Q: What surface does this nanobody cover on its target, the Asp23/Gls24 family envelope stress response protein from Sulfobacillus harzensis?

Target: MEKRTEWGQTIIHDEVLAALASRAALSVPGVVQMSQHGLADNLNSLVRHDILARGVRVDESGDGHYDVDLFLMVQYGVKIAQVGRQVADRVNQALKEAVGSYPDHIGIHVEGVRTIEN

Starting nanobody: QVQLVESGGGLVQAGGSLRLSCAASGSTFSSYNMGWYRQAPGKQRDFLAVIDTDGVRVYADSVKGRFTISRDNAKNTAYLQMNSLKVEDTAVYYCAASLEGTDDFDYWGQGTQVTVSS

Computed backbone of the complex, before any changes:
């Protein structure tokens, strides 16, 4: 992501955005881990800035506009729509703080469920 | 009380695309989270996707990146774009609505049949 100021350009790498989004998602109760499998299935639609190891896809459209998709696994028994909304809220806040704008669109893709292991 | 009517179902060849619409009436559409489900004969109803009142989208694992939910508040309509259809997508597709802040869908359409032929 490039951000223009009065005195020049600040570059915010998609890797940083993906890390912030991933950390925010993992802070939500019911999220177990980020998933890499859905990203592999979408290689034909892969954007230039995709970060497979973090389960986050960032698609920049220019002018500070971007879309974010997260691929994650949730705890067995959670309400998927509720957990997904909580993830979106935390990710939106984290990204707004980092780049000064919300994503235009955020999508949460639950790729599976897991039993909690102690 | 909102009333929901699905349309756009029908017969389509495998690999094809179909767009389902869900027209809402009788209440303020913009206050509802909108969801899509499907049910094949002899199977449980599967959650596919939800779009909340802020436009946040959450997709279940079974979607595999092939379906996209959207909404048009000016037309009181939610949509499900289905691409790369497979025979296993054959089911009755249901639109559902819930008020903001609820996890359970209170209102359901009658369903529209989607049949994918090989």
């Amino acid at each position: 992501m490039e951000k223009r100021t009065e005195w020049g350009q600040t570059i915010i790498h998609d890797e940083v955005l993906a890390a912030l989004a991933s950390r925010a998602a993992l802070s939500v109760p019911g999220v177990v881990q980020m998933s890499q499998h859905g990203l592999a299935d979408n290689l034909n639609s892969l954007v230039r800035h995709d970060i497979l190891a973090r389960g986050v896809r960032v698609d920049e459209s220019g002018d500070g506009h971007y879309d974010v998709d997260l691929f994650l696994m949730v705890q067995y028994g959670v309400k998927i729509a509720q957990v997904g909304r909580q993830v979106a809220d935390r990710v939106n806040q984290a990204l707004k703080e980092a780049v000064g704008s919300y994503p235009d669109h955020i999508g949460i893709h639950v790729e599976g469920v897991r039993t909690i292991e102690n | 009380q909102v009333q929901l009517v699905e349309s756009g179902g029908g017969l389509v060849q495998a690999g094809g695309s179909l767009r389902l619409s869900c027209a809402a009436s009788g209440s303020t559409f913009s206050s509802y989270n909108m969801g899509w489900y499907r049910q094949a004969p002899g199977k449980q109803r599967d959650f596919l996707a939800v779009i909340d009142t802020d436009g946040v989208r959450v997709y279940a694992d079974s979607v595999k990146g092939r379906f996209t939910i959207s909404r048009d508040n000016a037309k009181n309509t939610a949509y499900l774009q289905m691409n790369s259809l497979k025979v296993e997508d054959t089911a009755v597709y249901y639109c559902a609505a819930s008020l903001e802040g609820t996890d359970d869908f209170d209102y359901w359409g009658q369903g529209t049949q989607v049949t994918v032929s090989s």

A: It covers a helix and the neighboring strand. The binder's CDR2 pairs with that strand through its backbone and lays valines against the helix, while binder aspartates form salt bridges with target K79 and R85. Numbering is sequential along each chain. Nothing here has been made or assayed, so all structures and outcomes are computed.

Q: What does D54K+V56M+E100S do to the binder?

A: Predicted affinity is much lower, and the design has no reliable placement. Lysine replaces D54's salt bridge to target R85 with a like charge, and methionine may crowd V56's spot by target A88 and I106. E100 has no steady contact to lose. The effects cannot be separated.

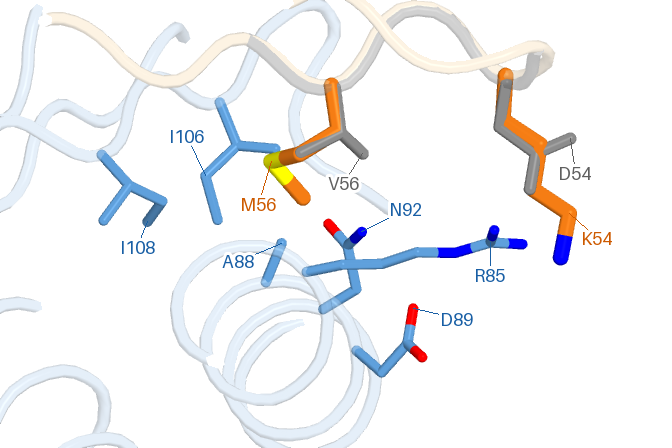
V56M and D54K laid onto the earlier pose near target R85, A88 and I106, with old side chains gray, new ones orange and target residues blue. Only one of the repeated predictions is pictured each time, with dashes for its possible hydrogen bonds; the text follows the consensus of the predictions, so the two can differ.

Q: And R57K+V58K+Y59V?

A: This is predicted to impair binding severely, leaving the pose uncertain. All three positions lie in the stretch that pairs with the target strand. Lysine may be a poor substitute for V58, whose surroundings, target I80, A81, G84 and I108, are nonpolar.

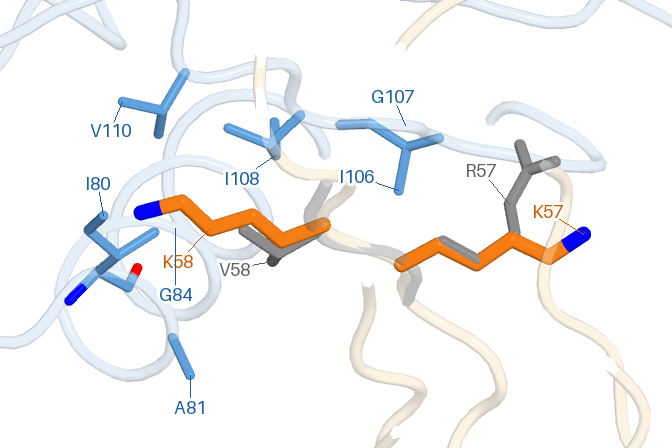
V58K and R57K laid onto the earlier pose near target I80, A81, G84 and I108.

Q: What about R57T alone?

A: Predicted affinity is far lower, with no dependable pose. R57 bonds to target I106 and I108 through its backbone, which threonine shares, so the contacts do not explain the loss.

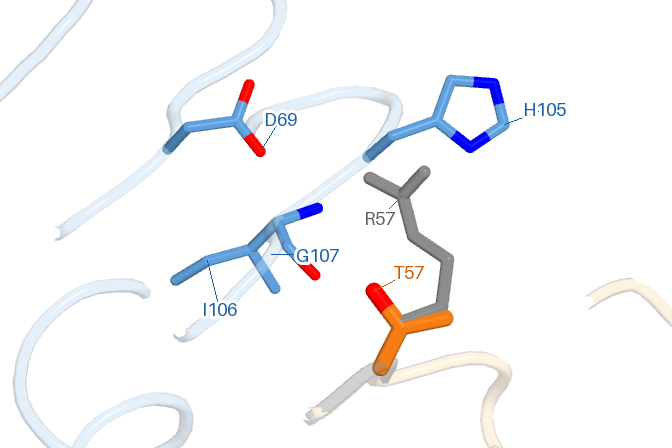
R57T laid onto the earlier pose near target D69, H105 and I106.

Q: How does Y59S fare?

A: It is predicted to impair binding, and the placement becomes doubtful. Y59 makes backbone hydrogen bonds with target I108 and V110 and rests against H109. Serine probably misses the ring's contact.

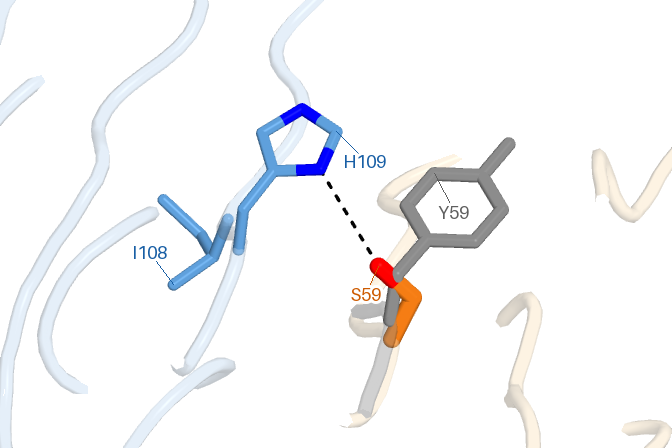
Y59S beside target I108 and H109.

Q: What comes of V56I+E100S+D103N?

A: Much lower predicted affinity, and no settled pose. Asparagine removes the charge behind binder D103's salt bridge to target K79, while isoleucine adds bulk near target A88. Either could contribute, as could E100S.

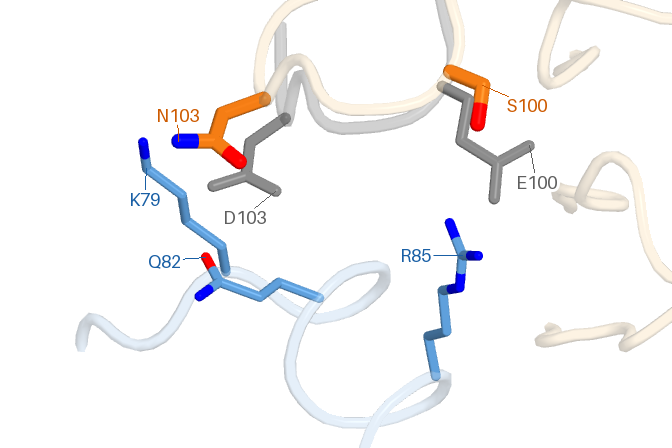
D103N and E100S laid onto the earlier pose near target K79, Q82 and R85.

Q: And D104W, in CDR3?

A: The mutation is predicted to impair binding greatly, without a trustworthy pose. Binder D104 only grazes target K79. Losing a nearby negative charge or distorting the loop might matter, but so faint a contact explains little.

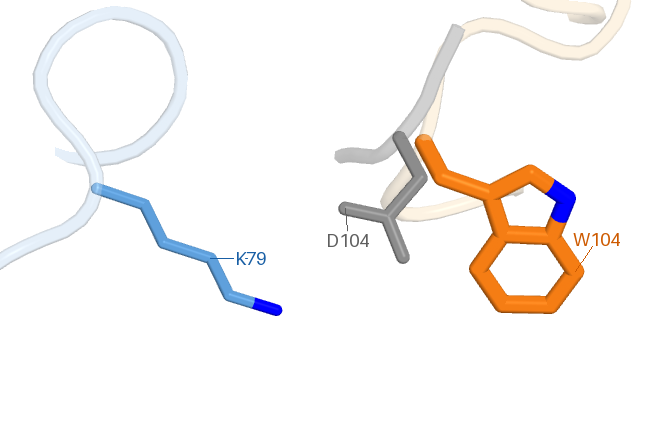
D104W laid onto the earlier pose near target K79.

Q: What does V58I+G101V+T102D do?

A: Predicted affinity is higher, and this design replaces the start as the incumbent. I58 keeps valine's contacts with target A81, G84 and I108, trading I80 for R85. Binder positions 101 and 102, previously without steady partners, now meet target R85 and Q82 respectively. Binder D103 also gains hydrogen bonds to the backbone of target I80 and A81. Fuller coverage of the helix probably helps, though no single mutation can take the credit.

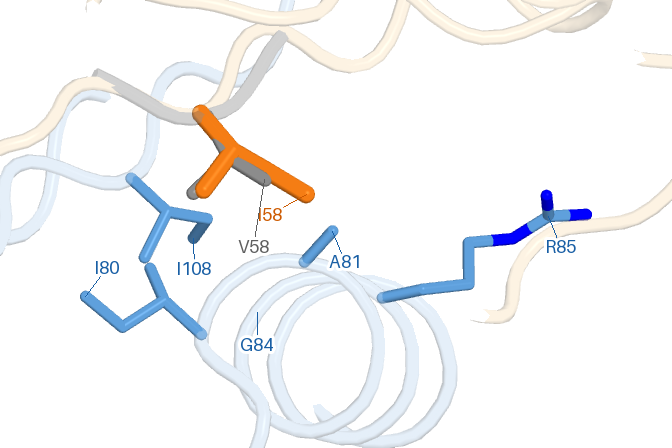
V58I among target I80, A81, G84, R85 and I108.

Q: What happens with G55R on top of that?

A: It is predicted to improve binding and joins the incumbent. Glycine only brushes target I106. Arginine hydrogen-bonds to the backbone of target P103 and D104, lies along D104 and H105, and pairs its own backbone with I106. Binder F47 and D61 gain contacts with target A81 and V110, respectively. Together these seem to outweigh losing binder D54's salt bridge and binder D103's new hydrogen bonds.

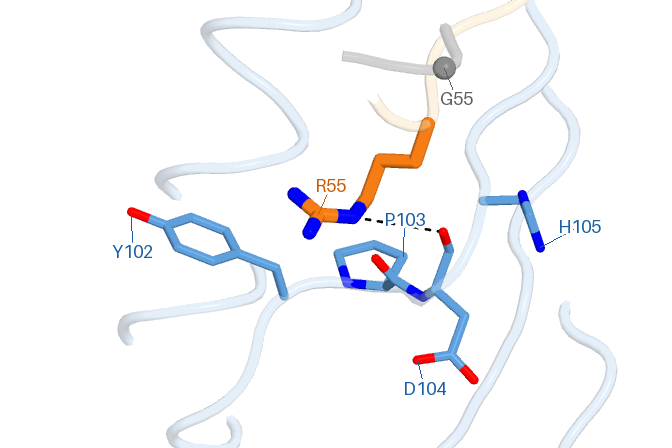
G55R beside target Y102, P103, D104 and H105.

Q: And R55G+R57T+D102S?

A: Predicted affinity is about the same, so the incumbent stays. Arginine's grip on the target loop goes, but G55 bonds through its backbone to target H105, and T57 both touches and hydrogen-bonds to that histidine. S102 still meets target Q82, and binder V101 reaches target A81. The new contacts may compensate.

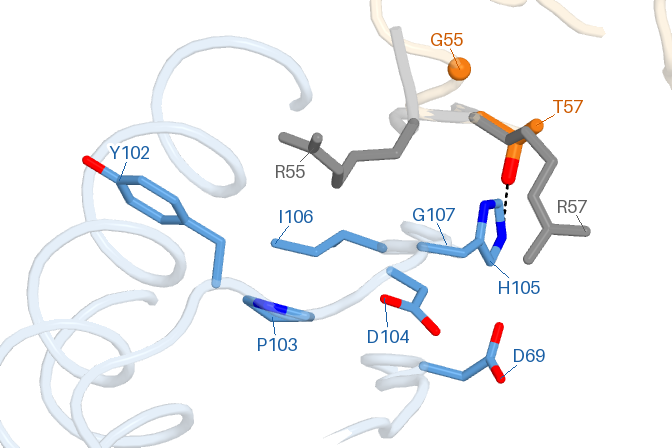
R57T and R55G near target P103, D104, H105 and I106.

Q: How about R55G+V56S+R57T?

A: Here predicted affinity is far lower. G55 scarcely reaches target H105, and T57 keeps its strand pairing without engaging that histidine. S56 trades valine's nonpolar contact with target A88 for a hydrogen bond to the I106 backbone. That may be a poor exchange, although this design also differs from the previous one at binder position 102.

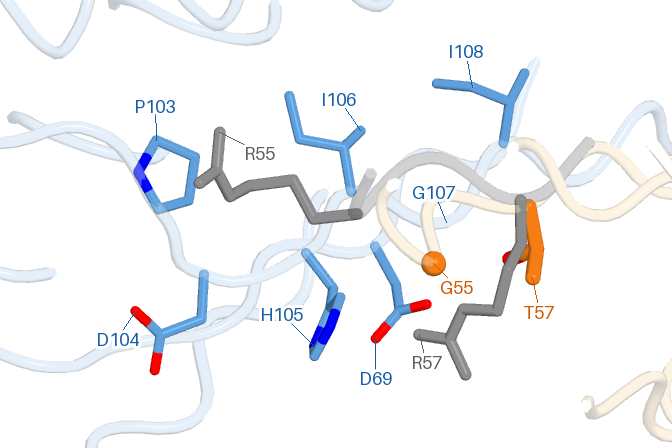
R57T and R55G near target H105, I106 and I108.

Q: What is the result of I58F+Y59F+D102N?

A: A large predicted impairment of binding, with the pose unresolved. Phenylalanine may be too bulky for I58's place between the target's helix and I108. The design also drops Y59's hydroxyl and the charge of binder D102, next to target Q82, so the cause is unclear.

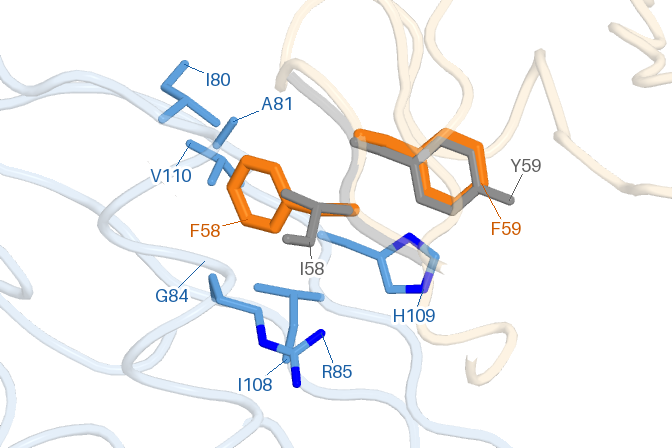
I58F and Y59F laid onto the earlier pose near target A81, G84, I108 and H109.

Q: And R55M?

A: Predicted affinity is lower. Methionine still touches target H105, but the hydrogen bonds to target P103, D104 and I106 disappear. Its side chain has no donors, which suggests that length alone cannot replace arginine.

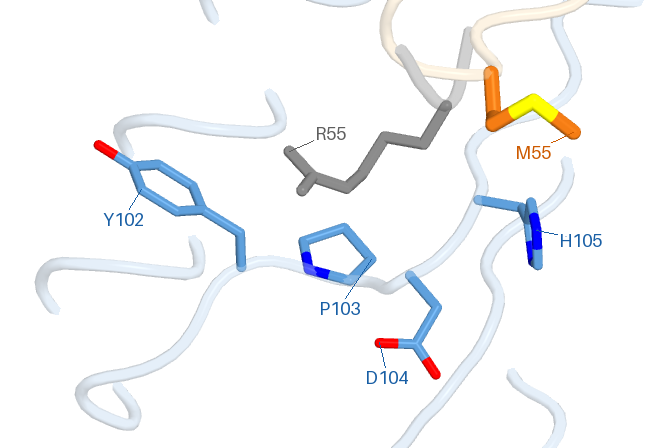
R55M beside target P103, D104 and H105.

Q: What does Y59W do?

A: It is predicted to impair binding sharply. Tryptophan keeps the strand pairing and the contact with target H109, and adds G107. However, binder R55 loses part of its hold on target P103 and D104, while binder D61 loses its close fit against target V110 and sits near the like-charged E111. The larger ring may shift the whole interface.

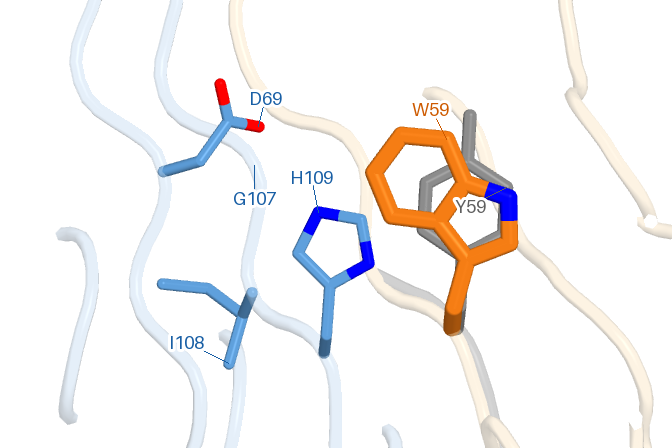
Y59W beside target G107, I108 and H109.

Q: How does V56N+V101Y+D102E compare?

A: Its predicted affinity is lower. N56 still touches target A88, and Y101 adds a backbone hydrogen bond to its contact with target R85, but E102 leaves target Q82 and only skims R85. Binder D52 loses its salt bridge to R85, and binder R55 its bonds to target P103 and D104. Those indirect losses may explain the drop.

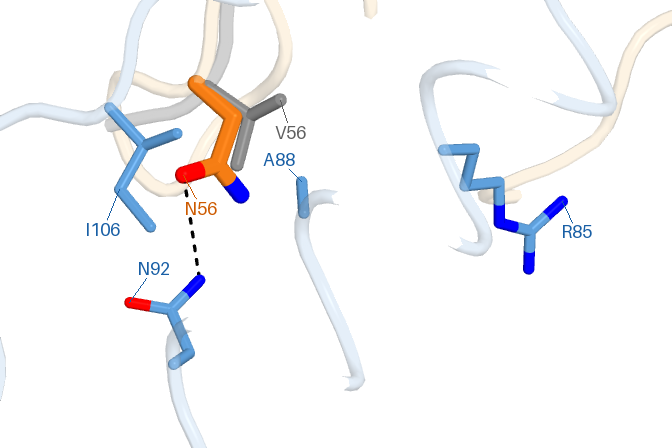
V56N near target R85, A88, N92 and I106.

Q: What about R57T alone, on the present incumbent?

A: Predicted affinity is essentially unchanged, and the incumbent stands. Threonine preserves the backbone bonds to target I106 and I108. The same mutation is very costly in the starting design, so perhaps the added contacts make this interface more tolerant.

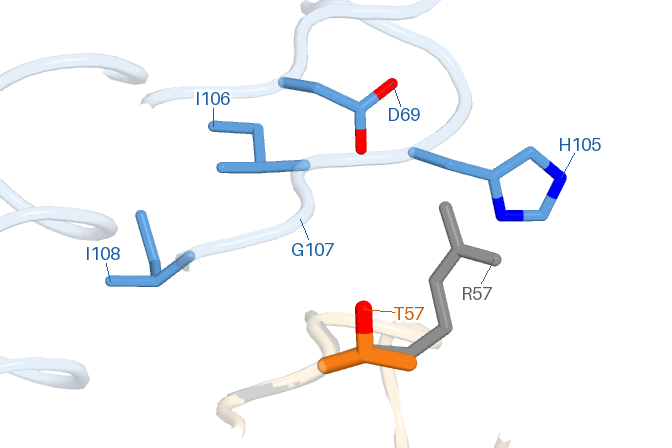
R57T beside target H105, I106 and I108.

Q: And V56S+I58R+V101L?

A: The combination is predicted to impair binding heavily, and no credible pose emerges. Arginine brings a long, charged side chain to I58's largely nonpolar site, close to the positive target R85. Serine replaces the valine against target A88, and leucine enlarges the one against R85, so blame cannot be assigned.

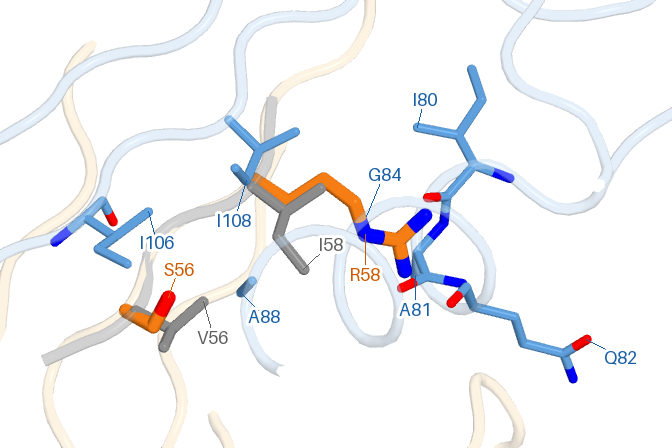
I58R and V56S laid onto the earlier pose near target A81, G84, A88 and I108.

Q: What does V101Q change?

A: Predicted affinity stays about level, and the mutation is not kept. Valine rests against target R85 whereas glutamine hardly reaches it, suggesting that this contact contributes little on its own.

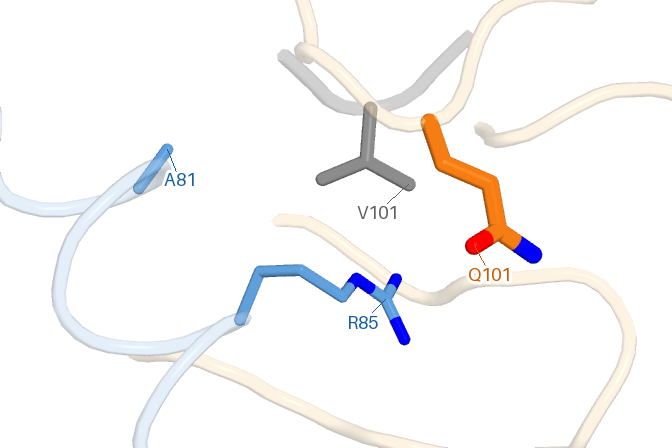
V101Q near target A81 and R85.

Q: Which design is best overall?

A: The incumbent, carrying G55R+V58I+G101V+T102D. Its predicted affinity is far higher than the start's, and its interface is modelled with confidence.

Final nanobody: QVQLVESGGGLVQAGGSLRLSCAASGSTFSSYNMGWYRQAPGKQRDFLAVIDTDRVRIYADSVKGRFTISRDNAKNTAYLQMNSLKVEDTAVYYCAASLEVDDDFDYWGQGTQVTVSS

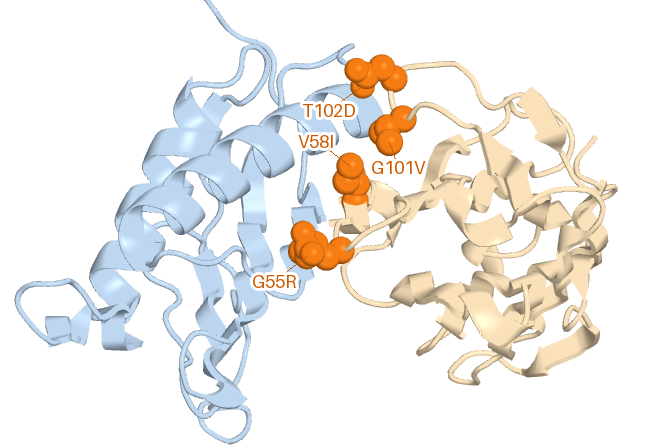
The whole final complex, with the target pale blue, the binder pale orange and side chains that differ from the start as orange spheres.

Q: What does this target want from a binder?

A: The predictions favor a backbone that pairs with target I106, I108 and V110, supplied by binder positions 55, 57, 59 and 61. Arginine at 55 adds hydrogen bonds to the target's P103 and D104 loop, though glycine does about as well alongside R57T+D102S. Position 57 accepts arginine or, in the improved design, threonine. Tyrosine at 59 suits target H109 better than serine or tryptophan.

Against the helix, they favor compact, branched, nonpolar side chains: valine at binder 56 on target A88, and isoleucine at 58 among target A81, G84, R85 and I108. Binder F47 covers target I80 and A81, and binder D52 supplies a negative partner for R85. Binder 101 and 102 reach target R85 and Q82 and appear more forgiving.

They disfavor methionine at binder 55 and, in the starting design, tryptophan at 104. Charged or aromatic residues at 58 and polar ones at 56 also look risky, though that evidence comes only from combined mutations.